Engineer: The target is a DUF7793 domain-containing protein: MSETTVAPGPAPDLPLPPAGGGLPAPAVTLTVLPDLAVKAVLPRGADLDATGAAQLSEQLGELAGGRRVAVVLELTGVASVSRTARAAYAAIPSVSAWAFVGQSPVDRLLAHFLLGGEFSLVPAQYFTSDAEALDWLRRLDNVH

The starting minibinder is: MTKEEKKKELKKEMKEHKKQFKQIVENLMAEPEPDDEEEQKYFKDGYKEGMEYYVEFYGEKFKEIN

Here is the predicted structure of the unmutated complex.
């Protein structure tokens, strides 16, 4: 039912339109999933960095309405990761658990740089499918 | 797909991912080194462990074709 959530719309009118064309691409696409989970997809070619984390934090705060949600972050199509990305993503409020999803060794490398050290005070793990990620999140919800 | 076609596509994918892997590591190494020794070690180990995983990943994929 919640799969009908519209991707973030065009950027607000405050930014000037590009001379040659269309509106800026949305920063993050959020899709509501069952059991208080949200699928997050970054723009194609995006970096994992503090800017992206701040944008996701803002969108999650609006969506969560004071609750905490589990996030399934799609790594496919992400181009790079910055050294500050781990701290920035770990600091996002409103997140109850992180599932990072990818398929390639490149995606696994990106996840490595996010999950290292003390990533966050909440559970966080890498998966190779949305289904595995959601099963894991459901198990967290059901465990004492 | 024939075995030859599958191998050709896998080699192409492998090359592209190796290029992406190298680019990610080079970008991280171009950033200022963090002050925290544990963070320094974690980034250094990530390069080595990531390449080991890459080799294992494609090794298994080629075995599946044969």
């Amino acid at each position: 039912m919640s799969e009908t959530t519209v991707a973030p719309g065009p950027a607000p009118d405050l930014p000037l339109p590009p001379a040659g064309g269309g509106l800026p691409a949305p920063a993050v696409t959020l899709t509501v999933l069952p059991d208080l989970a949200v699928k997050a997809v970054l723009p194609r070619g995006a970096d994992l960095d503090a800017t992206g984390a701040a944008q996701l934090s803002e969108q999650l705060g609006e969506l969560a309405g004071g609750r905490r949600v589990a996030v399934v972050l799609e790594l496919t199509g992400v181009a790079s990761v910055s050294r500050t990305a781990r701290a920035a993503y770990a600091a996002i409020p409103s997140v109850s658990a992180w599932a990072f999803v990818g398929q390639s060794p490149v995606d696994r490398l990106l996840a490595h740089f996010l999950l290292g050290g003390e990533f966050s005070l909440v559970p966080a793990q890498y998966f190779t499918s949305d289904a595995e990620a959601l099963d894991w999140l459901r198990r967290l919800d059901n465990v004492h | 797909m024939t075995k030859e076609e599958k191998k050709k596509e896998l080699k192409k994918e492998m090359k592209e991912h190796k290029k992406q892997f190298k680019q990610i590591v080079e970008n991280l190494m171009a950033e200022p080194e963090p002050d925290d020794e544990e963070e320094q070690k974690y980034f250094k180990d990530g390069y080595k462990e990531g390449m080991e995983y890459y080799v294992e990943f494609y090794g298994e994929k080629f075995k599946e074709i044969n």

Analyst: All structures and effects on binding here are computed, not measured.

Engineer: The first mutant combines I24M and F57W. Binder I24, in helix 1, rests against target L109 and L110, and F57, in helix 2, against target P105. What happens?

Analyst: Predicted binding is reduced, so the starting design remains the template, the best so far against which each mutant is compared. M24 adds target F113 and W57 keeps P105, but binder L28 loses target V81 and R83. The new side chains may disturb the fit, though neither can be singled out.

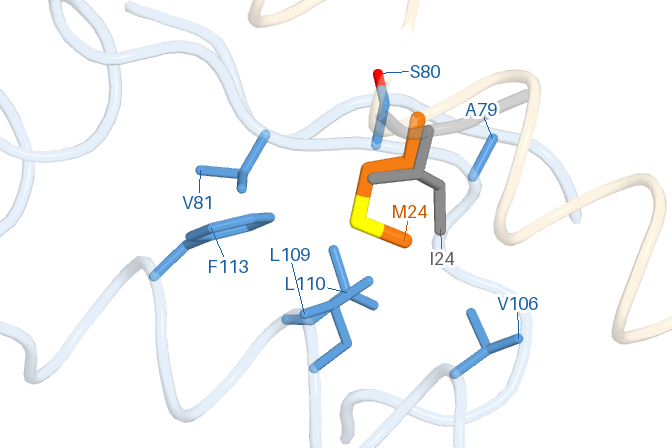
I24M, with the old side chain gray, the new one orange, and target residues including L109, L110 and F113 blue. In every panel, a dashed line is a polar contact in that particular model; some don't hold up in repeat predictions, and the text doesn't count them.

Engineer: And L28M with Y42E? L28 touches target V81, S82, R83 and F113, while Y42 touches target R86, H112 and G116.

Analyst: The pair is predicted to be deleterious. M28 keeps only V81 and F113. E42 forms a salt bridge with R86 and a hydrogen bond to the target's G117 backbone, which apparently cannot make up for the lost packing.

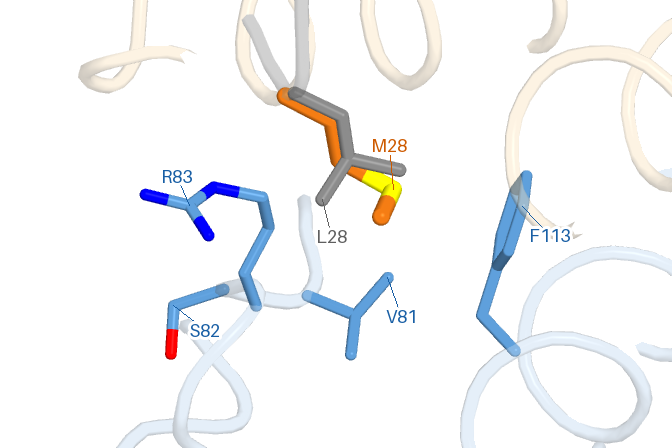
L28M beside target V81, S82, R83 and F113.

Engineer: What about P34Q? This loop proline lies against target R83.

Analyst: The predicted effect is neutral. Q34 has no lasting contact, while binder Q20 gains hydrogen bonds to the target backbone at V78 and A79. The proline's contact seems dispensable.

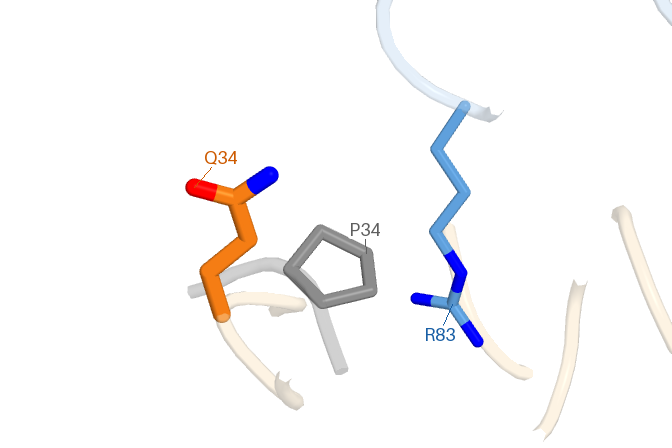
P34Q near target R83.

Engineer: G50, in helix 2, only grazes target L109. How does G50N fare?

Analyst: Predicted binding is improved, and this mutant becomes the template. N50 hydrogen-bonds to target R108 and sits against L109. It probably fills space that glycine leaves empty, and replacing a flexible glycine may also steady the helix.

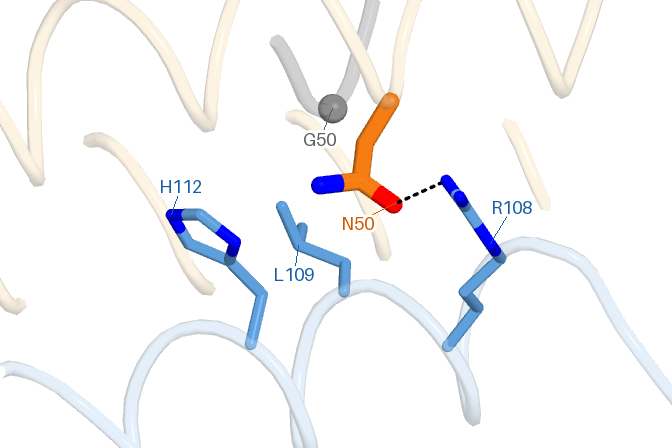
G50N with target R108, L109 and H112.

Engineer: Y53H replaces a ring that meets target P105 and R108. Does it matter?

Analyst: It leaves predicted binding about the same. Histidine keeps both contacts, so a smaller ring appears sufficient. The template retains tyrosine.

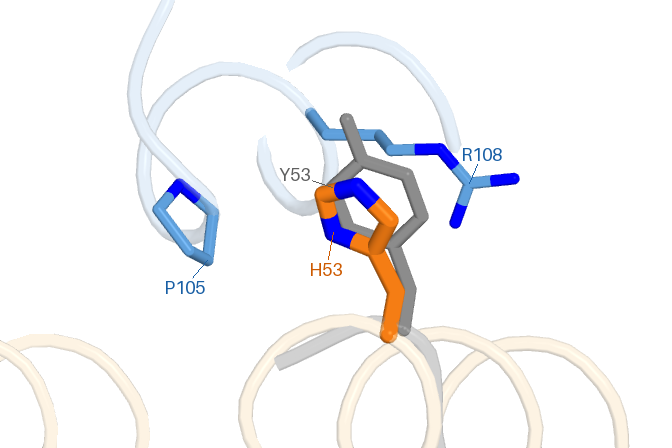
Y53H beside target P105 and R108.

Engineer: Suppose N50E is paired with F57W, altering the binder's contacts with target R108, L109 and P105?

Analyst: The predicted effect is negative, although E50 forms a salt bridge with R108 and touches target L109 and H112, and W57 keeps P105. Tryptophan is a suspect, since the first mutant shares it, but neither change is isolated.

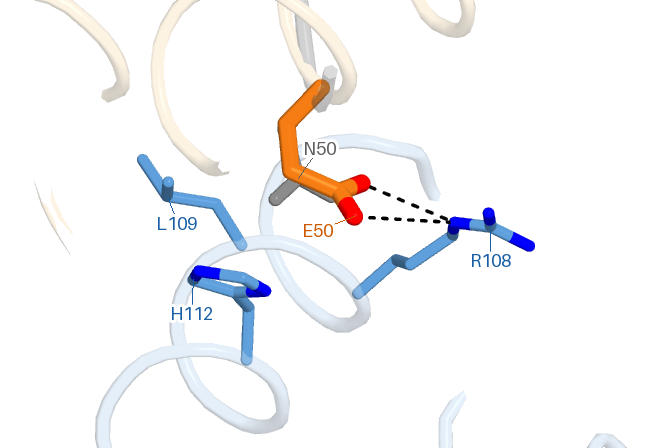
N50E with target R108, L109 and H112.

Engineer: Binder Y58 also leans on target P105 in the template. What does Y58M do?

Analyst: It is predicted to be strongly deleterious. M58 makes no stable contact, and binder L28 and E31 lose their hydrogen bonds with target R83. The aromatic ring may help position the whole binder.

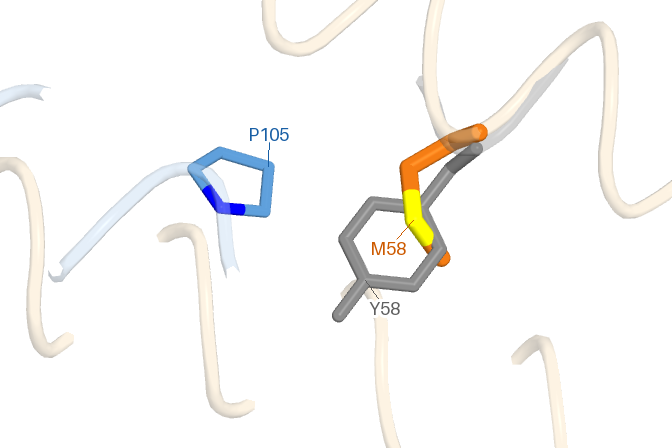
Y58M near target P105.

Engineer: How about P32D, at a loop proline that just brushes target R83?

Analyst: Predicted binding is essentially unchanged. D32 finds no steady partner, although binder E39 gains a salt bridge to R83. The proline probably contributes little directly.

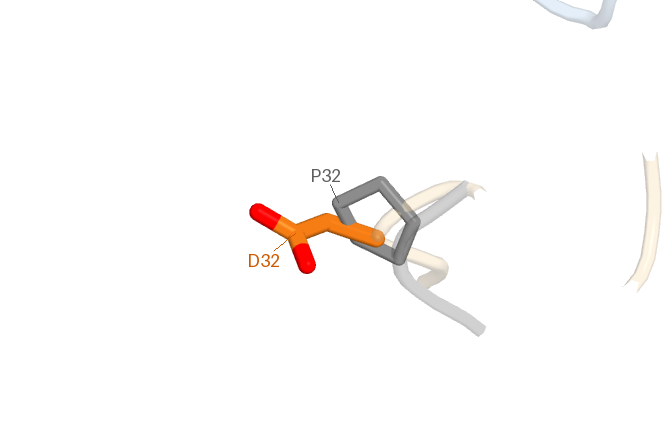
P32D, with no target residue close enough to be drawn.

Engineer: E49D shortens a side chain in faint contact with target R108 and H112. What follows?

Analyst: This is predicted to be neutral. D49 keeps the negative charge and still skims R108, so there is presumably little to lose.

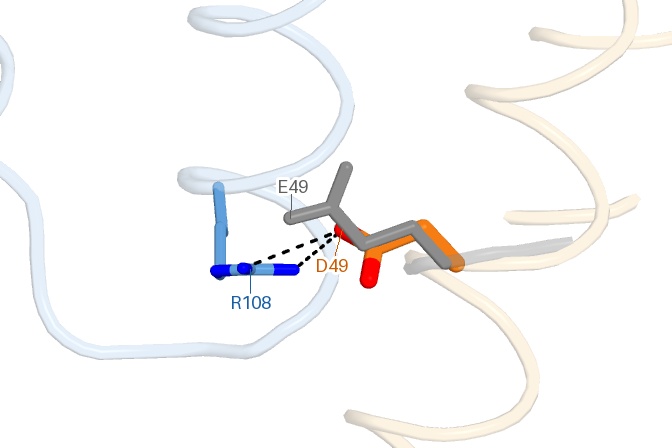
E49D near target R108, with the old binder overlaid on the new pose.

Engineer: Now take Y42A with Y53H. Y42 hydrogen-bonds to target H112 and touches target G116, while Y53 meets target P105 and R108.

Analyst: Together they have a neutral predicted effect. A42 loses contact, H53 keeps both partners, and binder N50 gains a hydrogen bond to H112. That may compensate, and Y42 seems less essential than its contacts suggest.

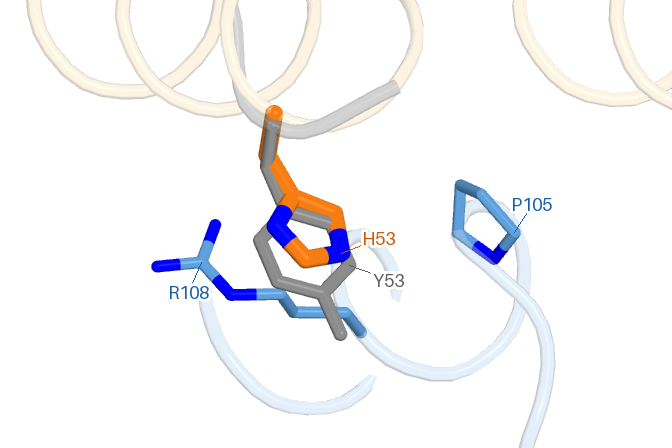
Y53H with target P105 and R108.

Engineer: What if Y42E is combined with F57S, replacing the rings against target H112 and G116 and against target P105?

Analyst: Predicted binding is greatly reduced. E42 again reaches target R86 and the G117 backbone, while S57 loses contact. Uncovering P105 is a plausible cause, as with Y58M, but the glutamate may share the blame.

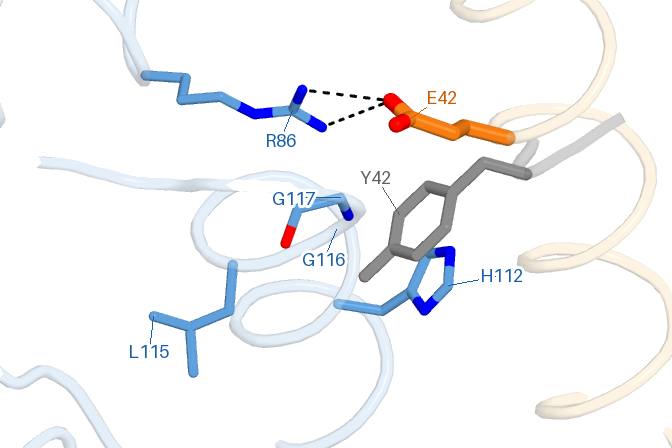
Y42E among target R86, H112, G116 and G117.

Engineer: How does F21M with P32A compare? F21 sits against target L109, and P32 is at the fringe of target R83.

Analyst: The pair is predicted to be beneficial, and both changes join N50 in the template. M21 spans target P105, V106 and L109, and binder V25 now meets target L109 and F113. A32 remains marginal. Flexible methionine may let helix 1 settle more closely, though the two changes are not separated.

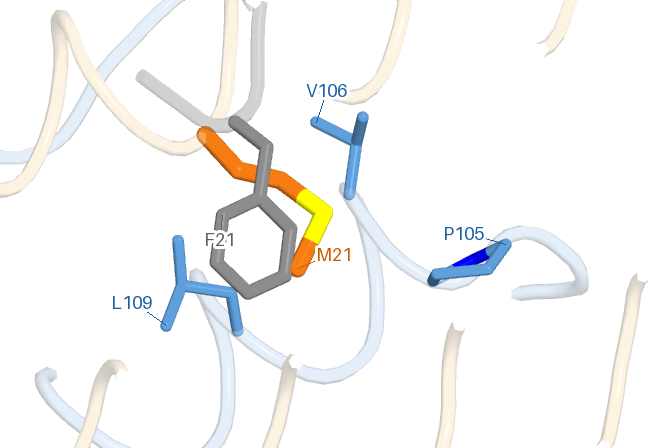
F21M against target P105, V106 and L109.

Engineer: Binder E31 touches target S82 and R83 and hydrogen-bonds to the R83 backbone. What about E31T?

Analyst: There is no clear change in predicted binding. T31 loses the hydrogen bond and hardly reaches R83. New contacts elsewhere, such as binder I24 on target F113, may offset that.

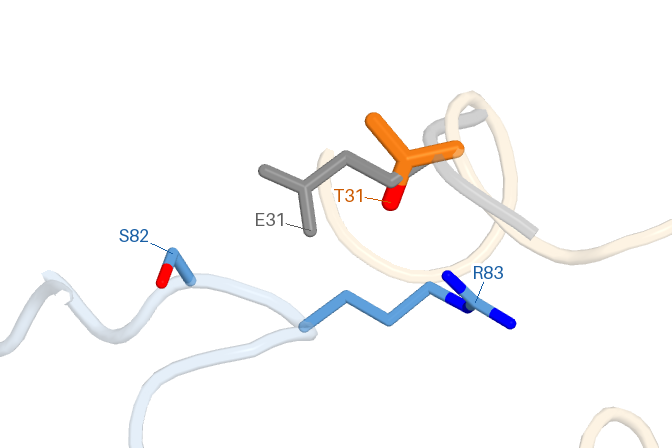
E31T near target S82 and R83.

Engineer: And E31R, reversing the charge beside those same target residues?

Analyst: That too is predicted to be neutral. R31 only grazes target R83, while binder A32 now rests against it. Both substitutions suggest that the glutamate is optional.

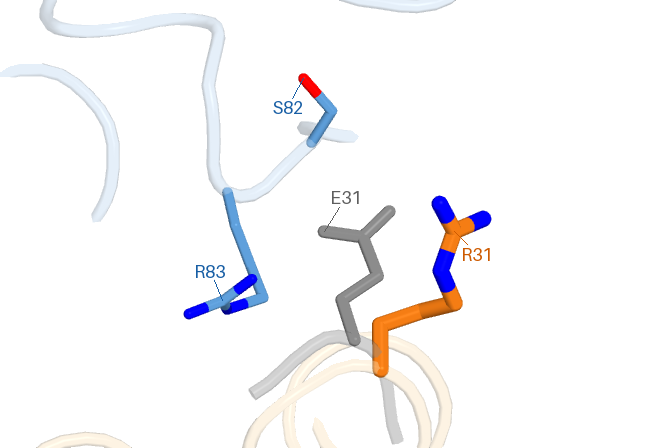
E31R near target S82 and R83.

Engineer: What comes of F43Y with Y53V? F43 contacts target F113, and Y53 contacts target P105 and R108.

Analyst: Predicted binding holds about level. Y43 keeps F113, and V53 keeps only R108. Position 53 apparently needs no ring, perhaps because other binder residues cover P105.

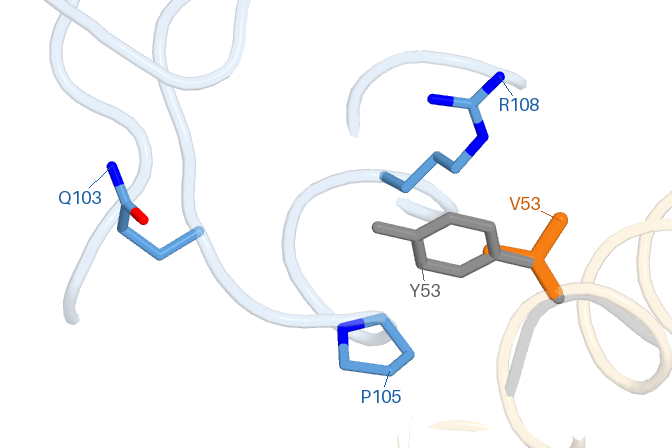
Y53V with target Q103, P105 and R108.

Engineer: M21I puts a branched side chain where methionine meets target P105, V106 and L109. What is the effect?

Analyst: Neutral, in the prediction, so M21 stays. Isoleucine reaches the same residues, suggesting that this spot suits an aliphatic side chain and does not specifically need methionine.

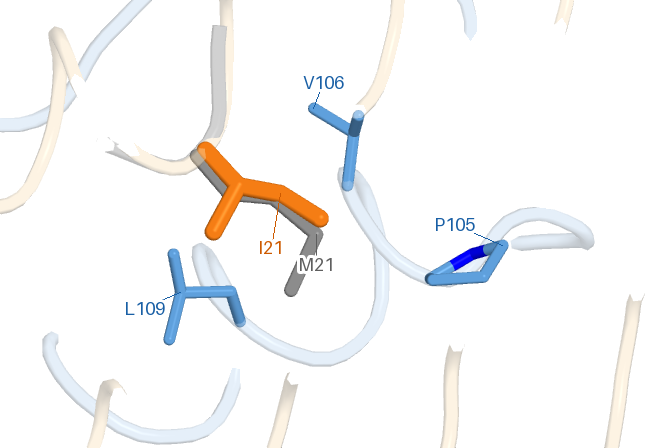
M21I against target P105, V106 and L109.

Engineer: A32 has only a glancing contact with target R83. How does A32W do?

Analyst: Its predicted effect is negative. W32 lies against R83 and hydrogen-bonds to it through its own backbone, but binder L28 and E39 lose their R83 contacts, including a salt bridge. The bulky ring seems to displace more useful partners.

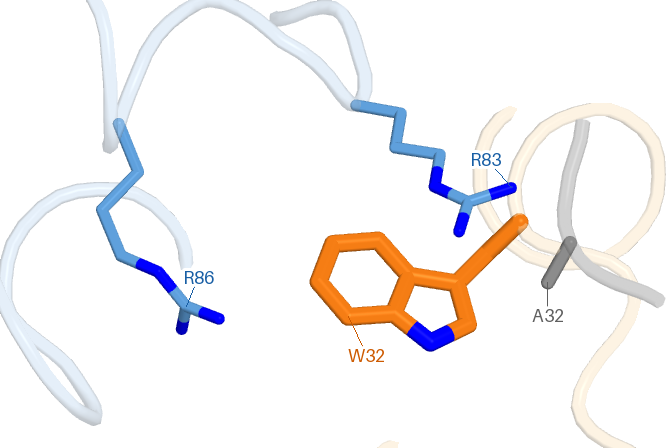
A32W beside target R83 and R86.

Engineer: And H17T, where the binder's histidine touches target V106?

Analyst: Predicted binding is about unchanged. T17 touches target P105 instead, and binder F57 picks up target S104, which looks like an even trade.

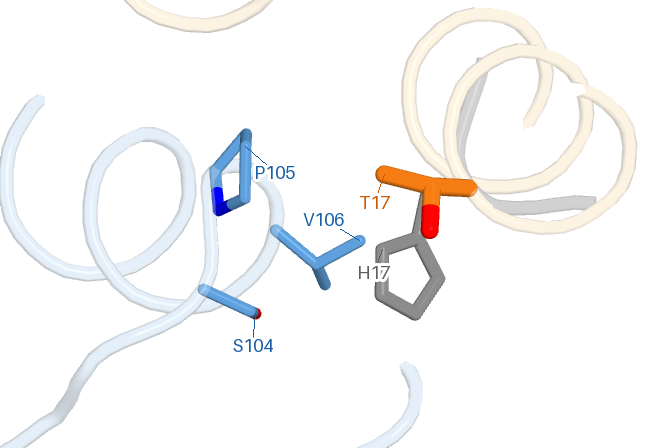
H17T near target S104, P105 and V106.

Engineer: A32S adds a hydroxyl to the alanine that skims target R83. What does that do?

Analyst: It is predicted to be neutral. Serine stays just as peripheral, consistent with this position accepting small residues whether polar or not.

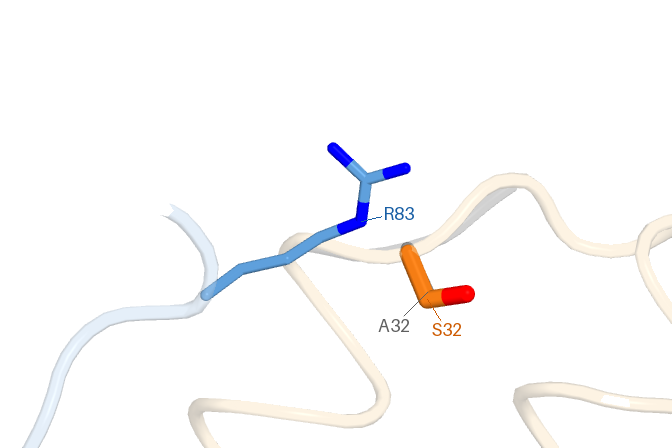
A32S near target R83.

Engineer: Which design ranks highest overall?

Analyst: The template carrying F21M, P32A and G50N, whose predicted binding is greatly improved over the start, with a confidently modelled interface: MTKEEKKKELKKEMKEHKKQMKQIVENLMAEAEPDDEEEQKYFKDGYKENMEYYVEFYGEKFKEIN

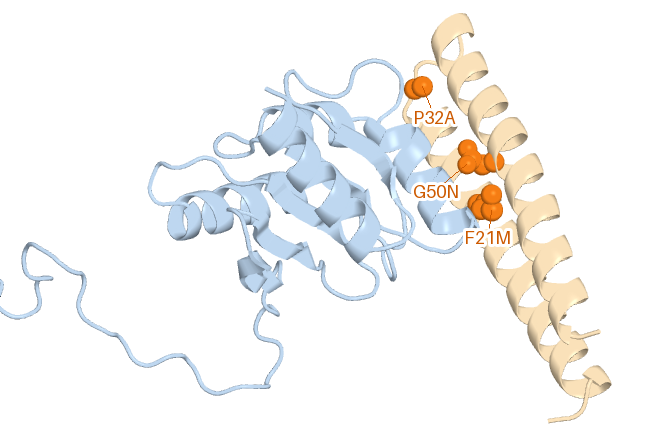
The final complex, with the target pale blue, the binder pale orange, and side chains that differ from the start as orange spheres.

Engineer: So what does this target want from a binder?

Analyst: The predictions favor close hydrophobic coverage of target P105, V106, L109, L110 and F113. In binder helix 1, that means methionine or isoleucine at 21, alongside I24, V25 and L28. In helix 2, F43 meets target F113, while Y54, F57 and Y58 gather around target P105, with the clearest case for an aromatic ring at 58. At binder position 50 they favor asparagine, which hydrogen-bonds to target R108 while touching L109.

Binder positions 17, 31, 34, 49 and 53 tolerate the replacements seen here, and 32 suits a small residue. The predictions disfavor methionine at 58 and tryptophan at 32. Replacing F57 with tryptophan or serine, or introducing M24, M28, E42 or E50, also looks risky, though that evidence comes only from paired changes. An added salt bridge or contact is no guarantee of better predicted binding, especially when existing packing is lost.